The target is PRTRC system protein B from Acidithiobacillus. The site is a broad surface made mostly of β-strands and their neighboring loops.

The target's sequence: MEINLEMGNSHKEWELSSAFLLYKHRDEAFITVNRVRQIGEDMEIGPGKPISLQKIRSMVNKESESVFIDDKVLYSDQQKIIWWLPAQPARTIFFNTRDPELNGPVRCAHPALVFRLSLSPSDNPLAVCAIKGNMRPTPETSLFYAPYFNIWKSTVVCHGNADIPGKSPERADLENWENTFFNSAFSHPNHDGVVKQGALAFWKKRQHAKSRKFPESALVKTHFDLQKWADTAQER

We start from this 82-residue minibinder: VSEPIRRLMERLQVLVRPKANPDGTLRVRVRVNVYDDDGNIVDIKISEVTVPTGPAKTIFILPHFRIDDDDELEVLLEFKRR

In silico complex, binder last:
């Protein structure tokens, strides 16, 4: 049995070989290729020279065995992908309930969300929570129940037999999971306590909402922060 | 380059802290310090991701930062296995 002792020299296995900065001001953009300088444990992206997008694409297209990680990804390993979706000031979801006062489309504001996708085979591989505010979450960020009908107490989404999107950290796959979630037909609350007012009562009221900000005071706190939630094994 | 872009370039400092973990993941923290004209930091933007490396020889990480209402910074980082 051979023991690998490389664990203490972790940053030297991977070299930051290139850095490109795209500066944007309104409709104007300017791209630089930049030198990298070590400062203590950090690498500073130093002064840059102009470069065209076409040149960058040619450099990237020559790389075999490369992986592109979407900006919204927070964590990814062999078991799971965790990403976030900023708050949306207007998004339509659909209700098909037995209550005649809540049926059809509802377009309103939604909170920022975090998604956890299990890469293991599972009937319900997706879990979703809400966060307060509209900033990229950290490991210490407190999690709230996502305020939707298809959420269990475990935070797992009841996915059903809908199409199963691809399970990669690339933008297209992540967007497919988000769309599958929001395009669910919401028929009844799995856990009415996902909002303080109760899910059914809350959504009846949301039909008339005009604000572009989700009422975050209605969210119910879970016992998770992001780190604890990321460490949770996916359940049924 | 226009004056607004030149000012944007001058007020940003981009710092990257990579860590390769024994479990086969790469953690990358990107910090953007935003300076005023007097050289004081007035904002700090942070993006951190941990990703599996697998058999990959090259990993691209693409953090995006909104600096203010008019200004954004996108970063493309190329990491190569030694």
């Amino acid at each position: 049995m051979e023991i690998n002792l490389e664990m203490g020299n972790s940053h030297k296995e991977w070299e930051l070989s290139s850095a490109f900065l795209l500066y944007k001001h309104r409709d104007e953009a300017f791209i630089t290729v930049n030198r990298v300088r070590q400062i203590g444990e950090d690498m500073e992206i130093g002064p840059g020279k102009p470069i065209s997008l076409q040149k960058i694409r040619s450099m990237v297209n020559k790389e075999s065995e490369s992986v592109f990680i979407d900006d919204k990804v927070l964590y990814s390993d062999q078991q799971k992908i965790i990403w976030w979706l900023p708050a949306q000031p207007a998004r339509t979801i659909f209700f098909n309930t037995r209550d005649p006062e809540l049926n059809g489309p509802v377009r309103c504001a939604h909170p920022a969300l975090v998604f956890r996708l299990s890469l293991s085979p599972s009937d319900n591989p997706l879990a979703v929570c809400a966060i307060k505010g509209n900033m990229r979450p950290t490991p210490e960020t407190s999690l709230f129940y996502a305020p939707y009908f298809n959420i269990w107490k475990s935070t797992v989404v009841c996915h059903g037999n809908a199409d199963i999107p691809g399970k990669s950290p690339e933008r297209a796959d992540l967007e497919n999971w988000e769309n599958t979630f929001f395009n669910s037909a919401f028929s009844h609350p799995n856990h009415d306590g996902v909002v303080k007012q109760g899910a059914l009562a809350f959504w009846k009221k949301r039909q008339h909402a005009k604000s572009r900000k989700f009422p975050e005071s209605a969210l119910v706190k879970t016992h998770f922060d992001l780190q604890k939630w990321a460490d949770t094994a996916q359940e049924r | 380059v226009s004056e607004p872009i030149r000012r944007l370039m001058e007020r940003l400092q981009v710092l990257v802290r990579p860590k390769a973990n024994p479990d086969g993941t790469l953690r990358v923290r990107v910090r953007v310090n935003v300076y005023d004209d007097d050289g004081n930091i007035v904002d700090i933007k942070i993006s951190e991701v941990t990703v599996p490396t697998g058999p990959a020889k090259t990993i691209f990480i693409l953090p995006h930062f909104r600096i203010d209402d008019d200004d954004e910074l996108e970063v493309l980082l190329e990491f190569k296995r030694r």

Every structure here is predicted, and every effect on binding is computed from the modelled interface rather than measured. Each step makes substitutions in the best binder so far, which we call the working design.

## Step 1: Val1→Ile + Glu78→Asp

The binder's Val1 rests on target Phe30. Its Glu78 hydrogen-bonds to target Ser17 and Ser18, near the like-charged Glu63. Set against the starting design, this variant is predicted to be an equivalent binder, so we leave it. Ile1 still meets Phe30. Asp78 avoids Glu63 but gives up the side-chain hydrogen bonds, effects that may cancel.

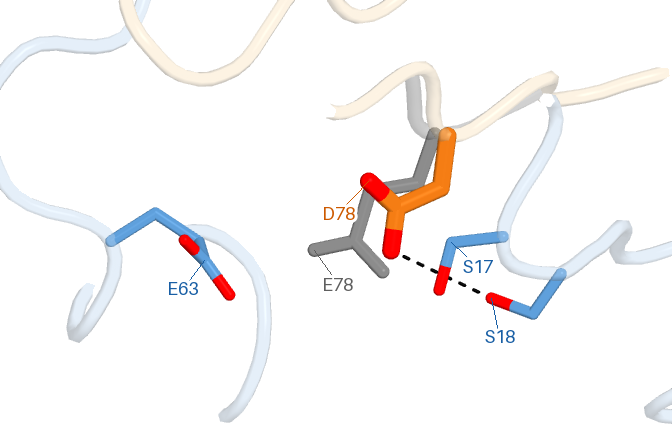
Glu78→Asp beside target Ser17, Ser18 and Glu63, with the old side chain gray, the new one orange and target residues blue. In every panel, a dashed line is a polar contact in that particular model; the text follows the consensus of the predictions, so the two can differ.

## Step 2: Pro55→Gly

Pro55, in a binder loop, only grazes target Glu65. When glycine is introduced, predicted binding holds steady, and proline stays. Gly55 has no consistent partner, suggesting this position contributes little.

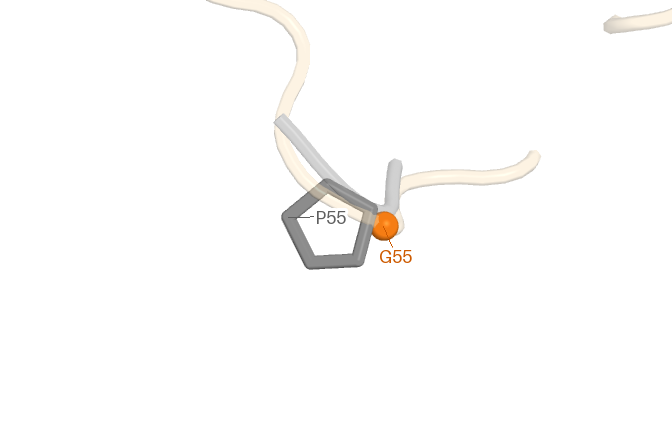
Pro55→Gly, with no target residue near enough to draw.

## Step 3: Pro52→Arg

Pro52, in the binder's third strand, lies against target Ser76 and Asp77. Following the substitution, modelled binding is enhanced, and we keep it. Arg52 still touches Asp77 and adds a backbone hydrogen bond to Ser76, while binder Lys57 and Thr58 gain interactions with target Glu65. Proline lacks a backbone NH, so replacing it probably improves strand pairing.

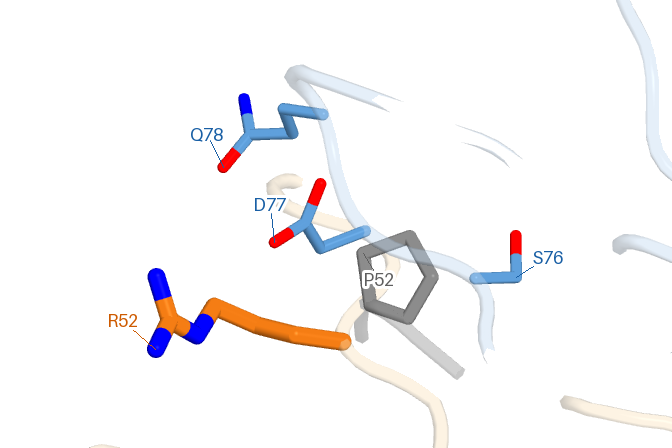
Pro52→Arg beside target Ser76, Asp77 and Gln78.

## Step 4: Pro4→Thr + Phe60→Ile

Pro4, in the binder's helix, touches target His25. Phe60, in its fourth strand, nestles among target Val60, Glu63, Ser66 and Phe68, pairing backbones with Val67 and Ile69. The computed effect on binding is detrimental, so we discard the pair. Thr4 retains His25, but Ile60 merely brushes Ile69. Lost aromatic packing is the likelier cause, though neither substitution is tested alone.

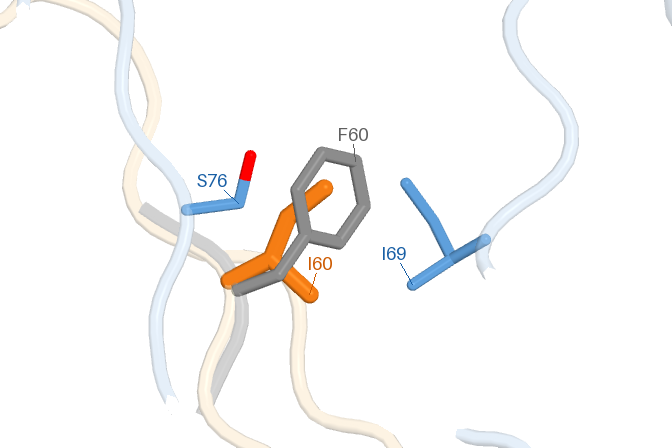
Phe60→Ile near target Ile69 and Ser76, with the old binder overlaid on the new pose.

## Step 5: Ser2→Lys

Near the binder's N-terminus, Ser2 hydrogen-bonds to target Glu28. In this variant, predicted recognition about equals that of the working design, which stands. Lys2 forms a salt bridge with Glu28, but binder Ile5 loses that residue and binder Lys57 loses its own bridge, perhaps offsetting the gain.

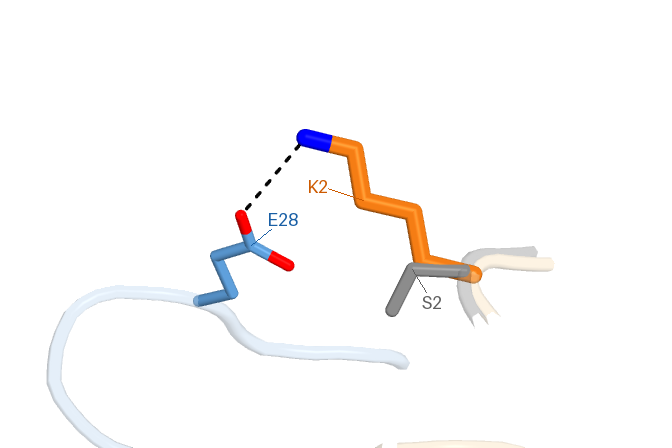
Ser2→Lys beside target Glu28.

## Step 6: Arg17→His + Lys57→Tyr

Arg17, in the binder's first strand, forms salt bridges with target Glu41 and Asp42; its loop residue Lys57 bridges to target Glu65. Against the working design, this variant is a weaker binder in the prediction, and we drop it. His17 offers hydrogen bonds in place of bridges, and Tyr57 hardly reaches Glu65. These acidic patches probably prefer positive partners.

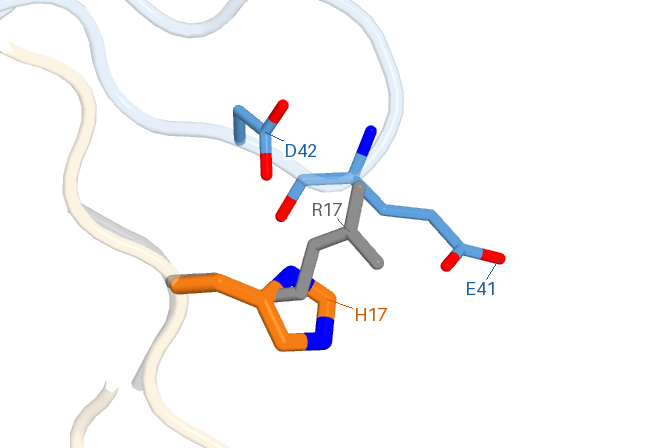
Arg17→His beside target Glu41 and Asp42.

## Step 7: Glu78→Met + Lys80→Arg

Now back to the binder's sixth strand, where Glu78 sits near target Glu63 and Lys80 forms a salt bridge with it. When these substitutions are introduced, predicted binding improves, and both carry forward. Met78 keeps the backbone pairing and packs against Glu63, while Arg80 preserves the bridge. Trading repulsion for packing may help, since aspartate's avoidance of Glu63 brings no gain in step 1, but arginine could also contribute.

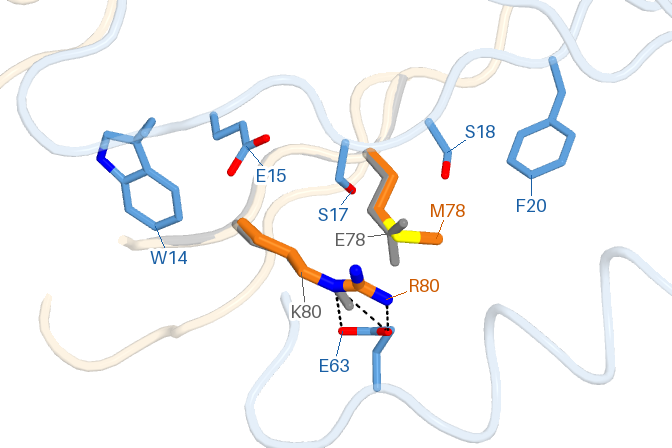
Glu78→Met + Lys80→Arg among target Glu15, Ser17, Ser18, Phe20 and Glu63.

## Step 8: Asp71→Asn

Asp71 begins that same binder strand and hydrogen-bonds to target His25. Following the substitution, computed binding is essentially unaltered, so aspartate remains. Asn71 makes the same bond, which apparently needs no charge.

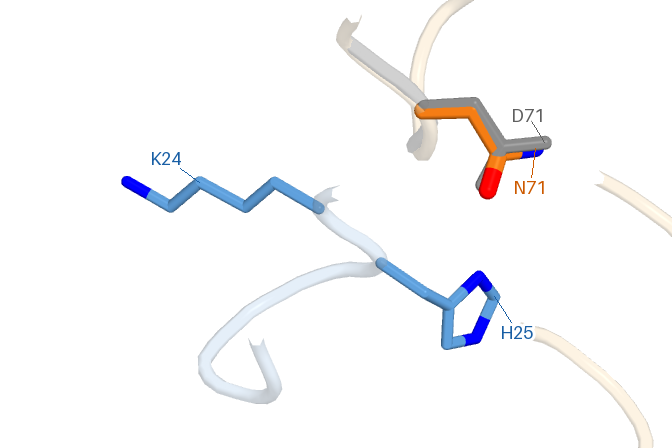
Asp71→Asn beside target Lys24 and His25.

## Step 9: Val49→Phe + Pro63→Val

Val49, in the binder's third strand, contacts target Val73 and Leu74; its loop residue Pro63 skims target Asp71. The predicted effect on binding is unfavorable, and neither is kept. Val63 settles against that aspartate, but Phe49 turns to target Arg136, and binder Thr50 loses its backbone bond to Leu74. The ring may be too bulky for this strand pairing.

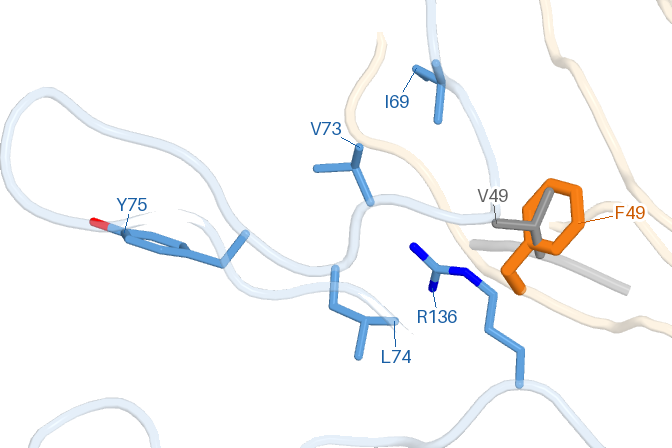
Val49→Phe among target Ile69, Val73, Leu74, Tyr75 and Arg136.

## Step 10: Val49→Ile + Phe60→Met

Recall that binder Val49 meets target Val73 and Leu74, and binder Phe60 lodges beside target Phe68. In this variant, modelled recognition is poorer than in the working design, so we move on without it. Ile49 exchanges Leu74 for target Ile69. Met60 holds the backbone bonds but loses target Glu63 and Ser66. Both remain hydrophobic, so shape probably matters at one position or both.

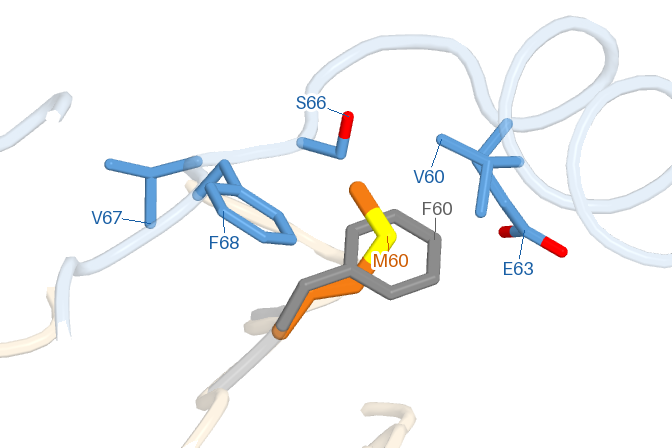
Phe60→Met among target Val60, Glu63, Ser66, Val67 and Phe68.

## Step 11: Leu62→Arg

Leu62, in a binder loop, leans on target Phe68 and pairs backbones with Ile69. Compared with the working design, the variant is predicted to be a far weaker binder, and leucine stays. No reliable pose emerges, so we cannot read new contacts. Plausibly, a long, charged side chain cannot replace leucine against this hydrophobic surface.

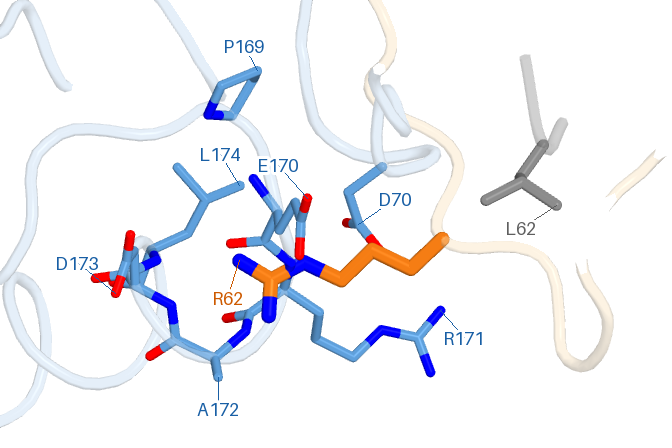
Leu62→Arg overlaid on the earlier pose, near target Asp70 and Pro169 through Leu174.

## Step 12: Val14→Ile + Ile59→Leu

Val14, in the binder's first strand, touches target Leu21 and Ile45; Ile59, in its fourth, touches target Trp14 and Val67. When both substitutions enter the working design, computed binding improves, and we adopt them. Ile14 retains Ile45 but loses Leu21, while Leu59 additionally reaches target Ile69. Binder Leu62 gains a backbone bond to target Asp71. A closer fit may explain this, though we cannot divide the credit.

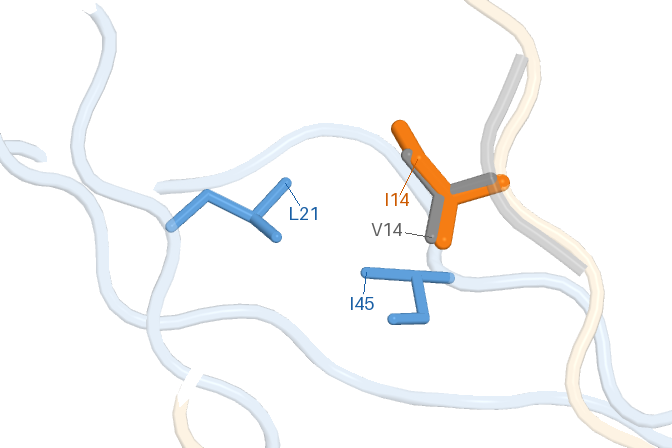
Val14→Ile beside target Leu21 and Ile45.

## Step 13: Ile5→Ser + Glu48→Lys

From the binder's helix, Ile5 presses into target Tyr23, Lys24, His25, Glu28 and Phe30. Its third-strand Glu48 has a backbone hydrogen bond to target Arg136. Following these substitutions, predicted binding is reduced, and we reject them. Lys48 keeps that bond, whereas Ser5 only hydrogen-bonds to Glu28, pointing to lost hydrophobic packing as the likely cost.

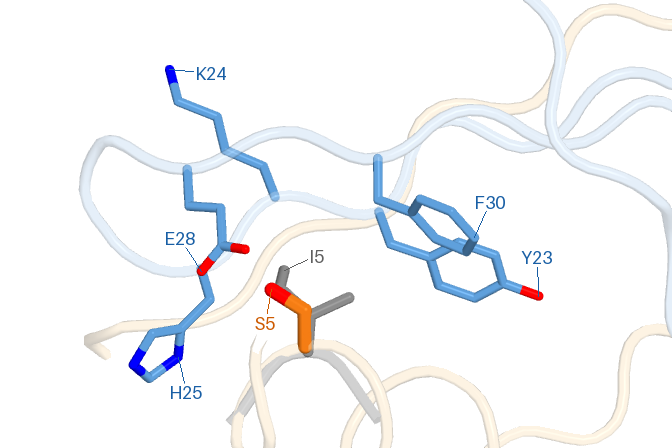
Ile5→Ser among target Tyr23, Lys24, His25, Glu28 and Phe30.

## Step 14: Phe60→Val + Glu74→Arg

Binder Phe60 still sits against target Val60 and Phe68, while Glu74, in the binder's sixth strand, pairs backbones with target Leu22. The modelled effect on binding is strongly detrimental, so the working design stands. The pose shifts, the new valine finds no stable contact, and Arg74 lies near the target's positive Arg171. Lost packing and charge repulsion may compound each other.

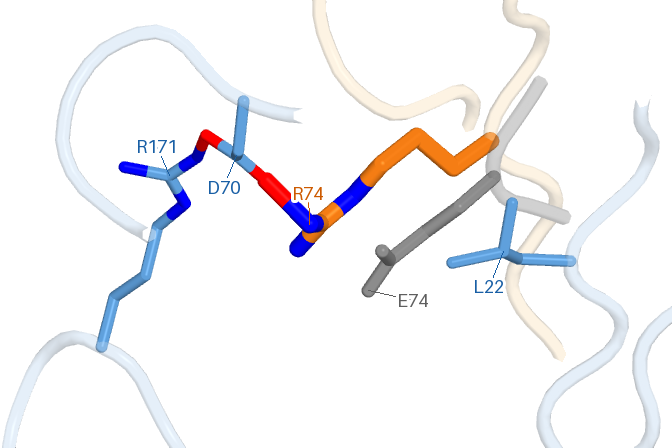
Glu74→Arg near target Leu22, Asp70 and Arg171, with the old binder overlaid on the new pose.

## Step 15: Leu12→Phe + Leu59→Val

Leu12, in the binder's first strand, contacts target Tyr23; its Leu59 spans target Trp14, Val67 and Ile69. In this variant, predicted recognition is far poorer than in the working design, and we keep neither. Phe12 still meets Tyr23, Val59 loses Ile69, and binder Arg17, Pro18 and Leu62 shed contacts. The earlier Ile59 also lacks Ile69, so the contacts do not fully explain so large a drop.

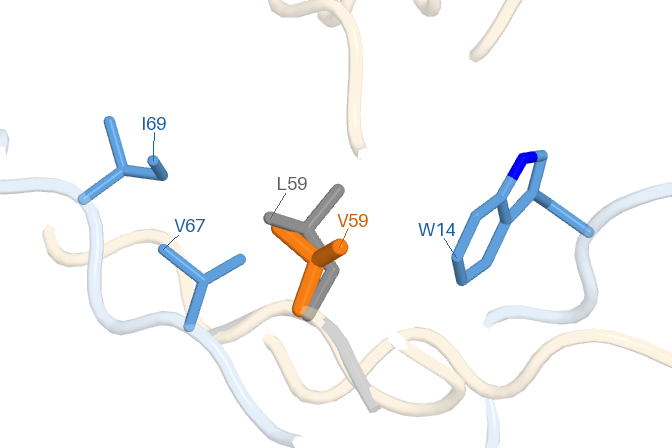
Leu59→Val beside target Trp14, Val67 and Ile69.

## The final design

The best design is the one from step 12, carrying Val14→Ile + Pro52→Arg + Ile59→Leu + Glu78→Met + Lys80→Arg. It is predicted to bind far better than the start, with a confidently modelled interface.

Its sequence: VSEPIRRLMERLQILVRPKANPDGTLRVRVRVNVYDDDGNIVDIKISEVTVRTGPAKTLFILPHFRIDDDDELEVLLMFRRR

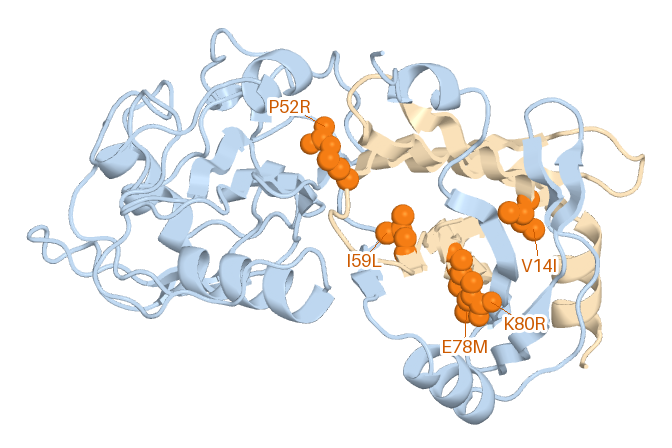
The final complex, with the target pale blue, the binder pale orange and the substituted side chains as orange spheres.

So what does this target want? The predictions favor a binder that pairs backbones with the target's strands, through binder positions 14 and 16, 50 and 52, 58 to 62, and 72 to 80. At 52, they prefer arginine to proline; in the final model it also bridges to target Asp77.

They also favor well-fitted hydrophobic side chains on the binder: Phe60 and Leu62 against target Phe68, Ile5 against target Tyr23 and Phe30, a compact Val49, and Ile14 together with Leu59. Positive charges at binder positions 17, 57 and 80 suit the target's acidic patches, alongside an uncharged Met78.

The predictions argue against arginine at binder position 62. Less directly, because those substitutions come in pairs, they discourage replacing the ring at 60, shrinking 5 or 59, enlarging 12 or 49, removing the charges at 17 and 57, or putting a positive charge at 74, near target Arg171.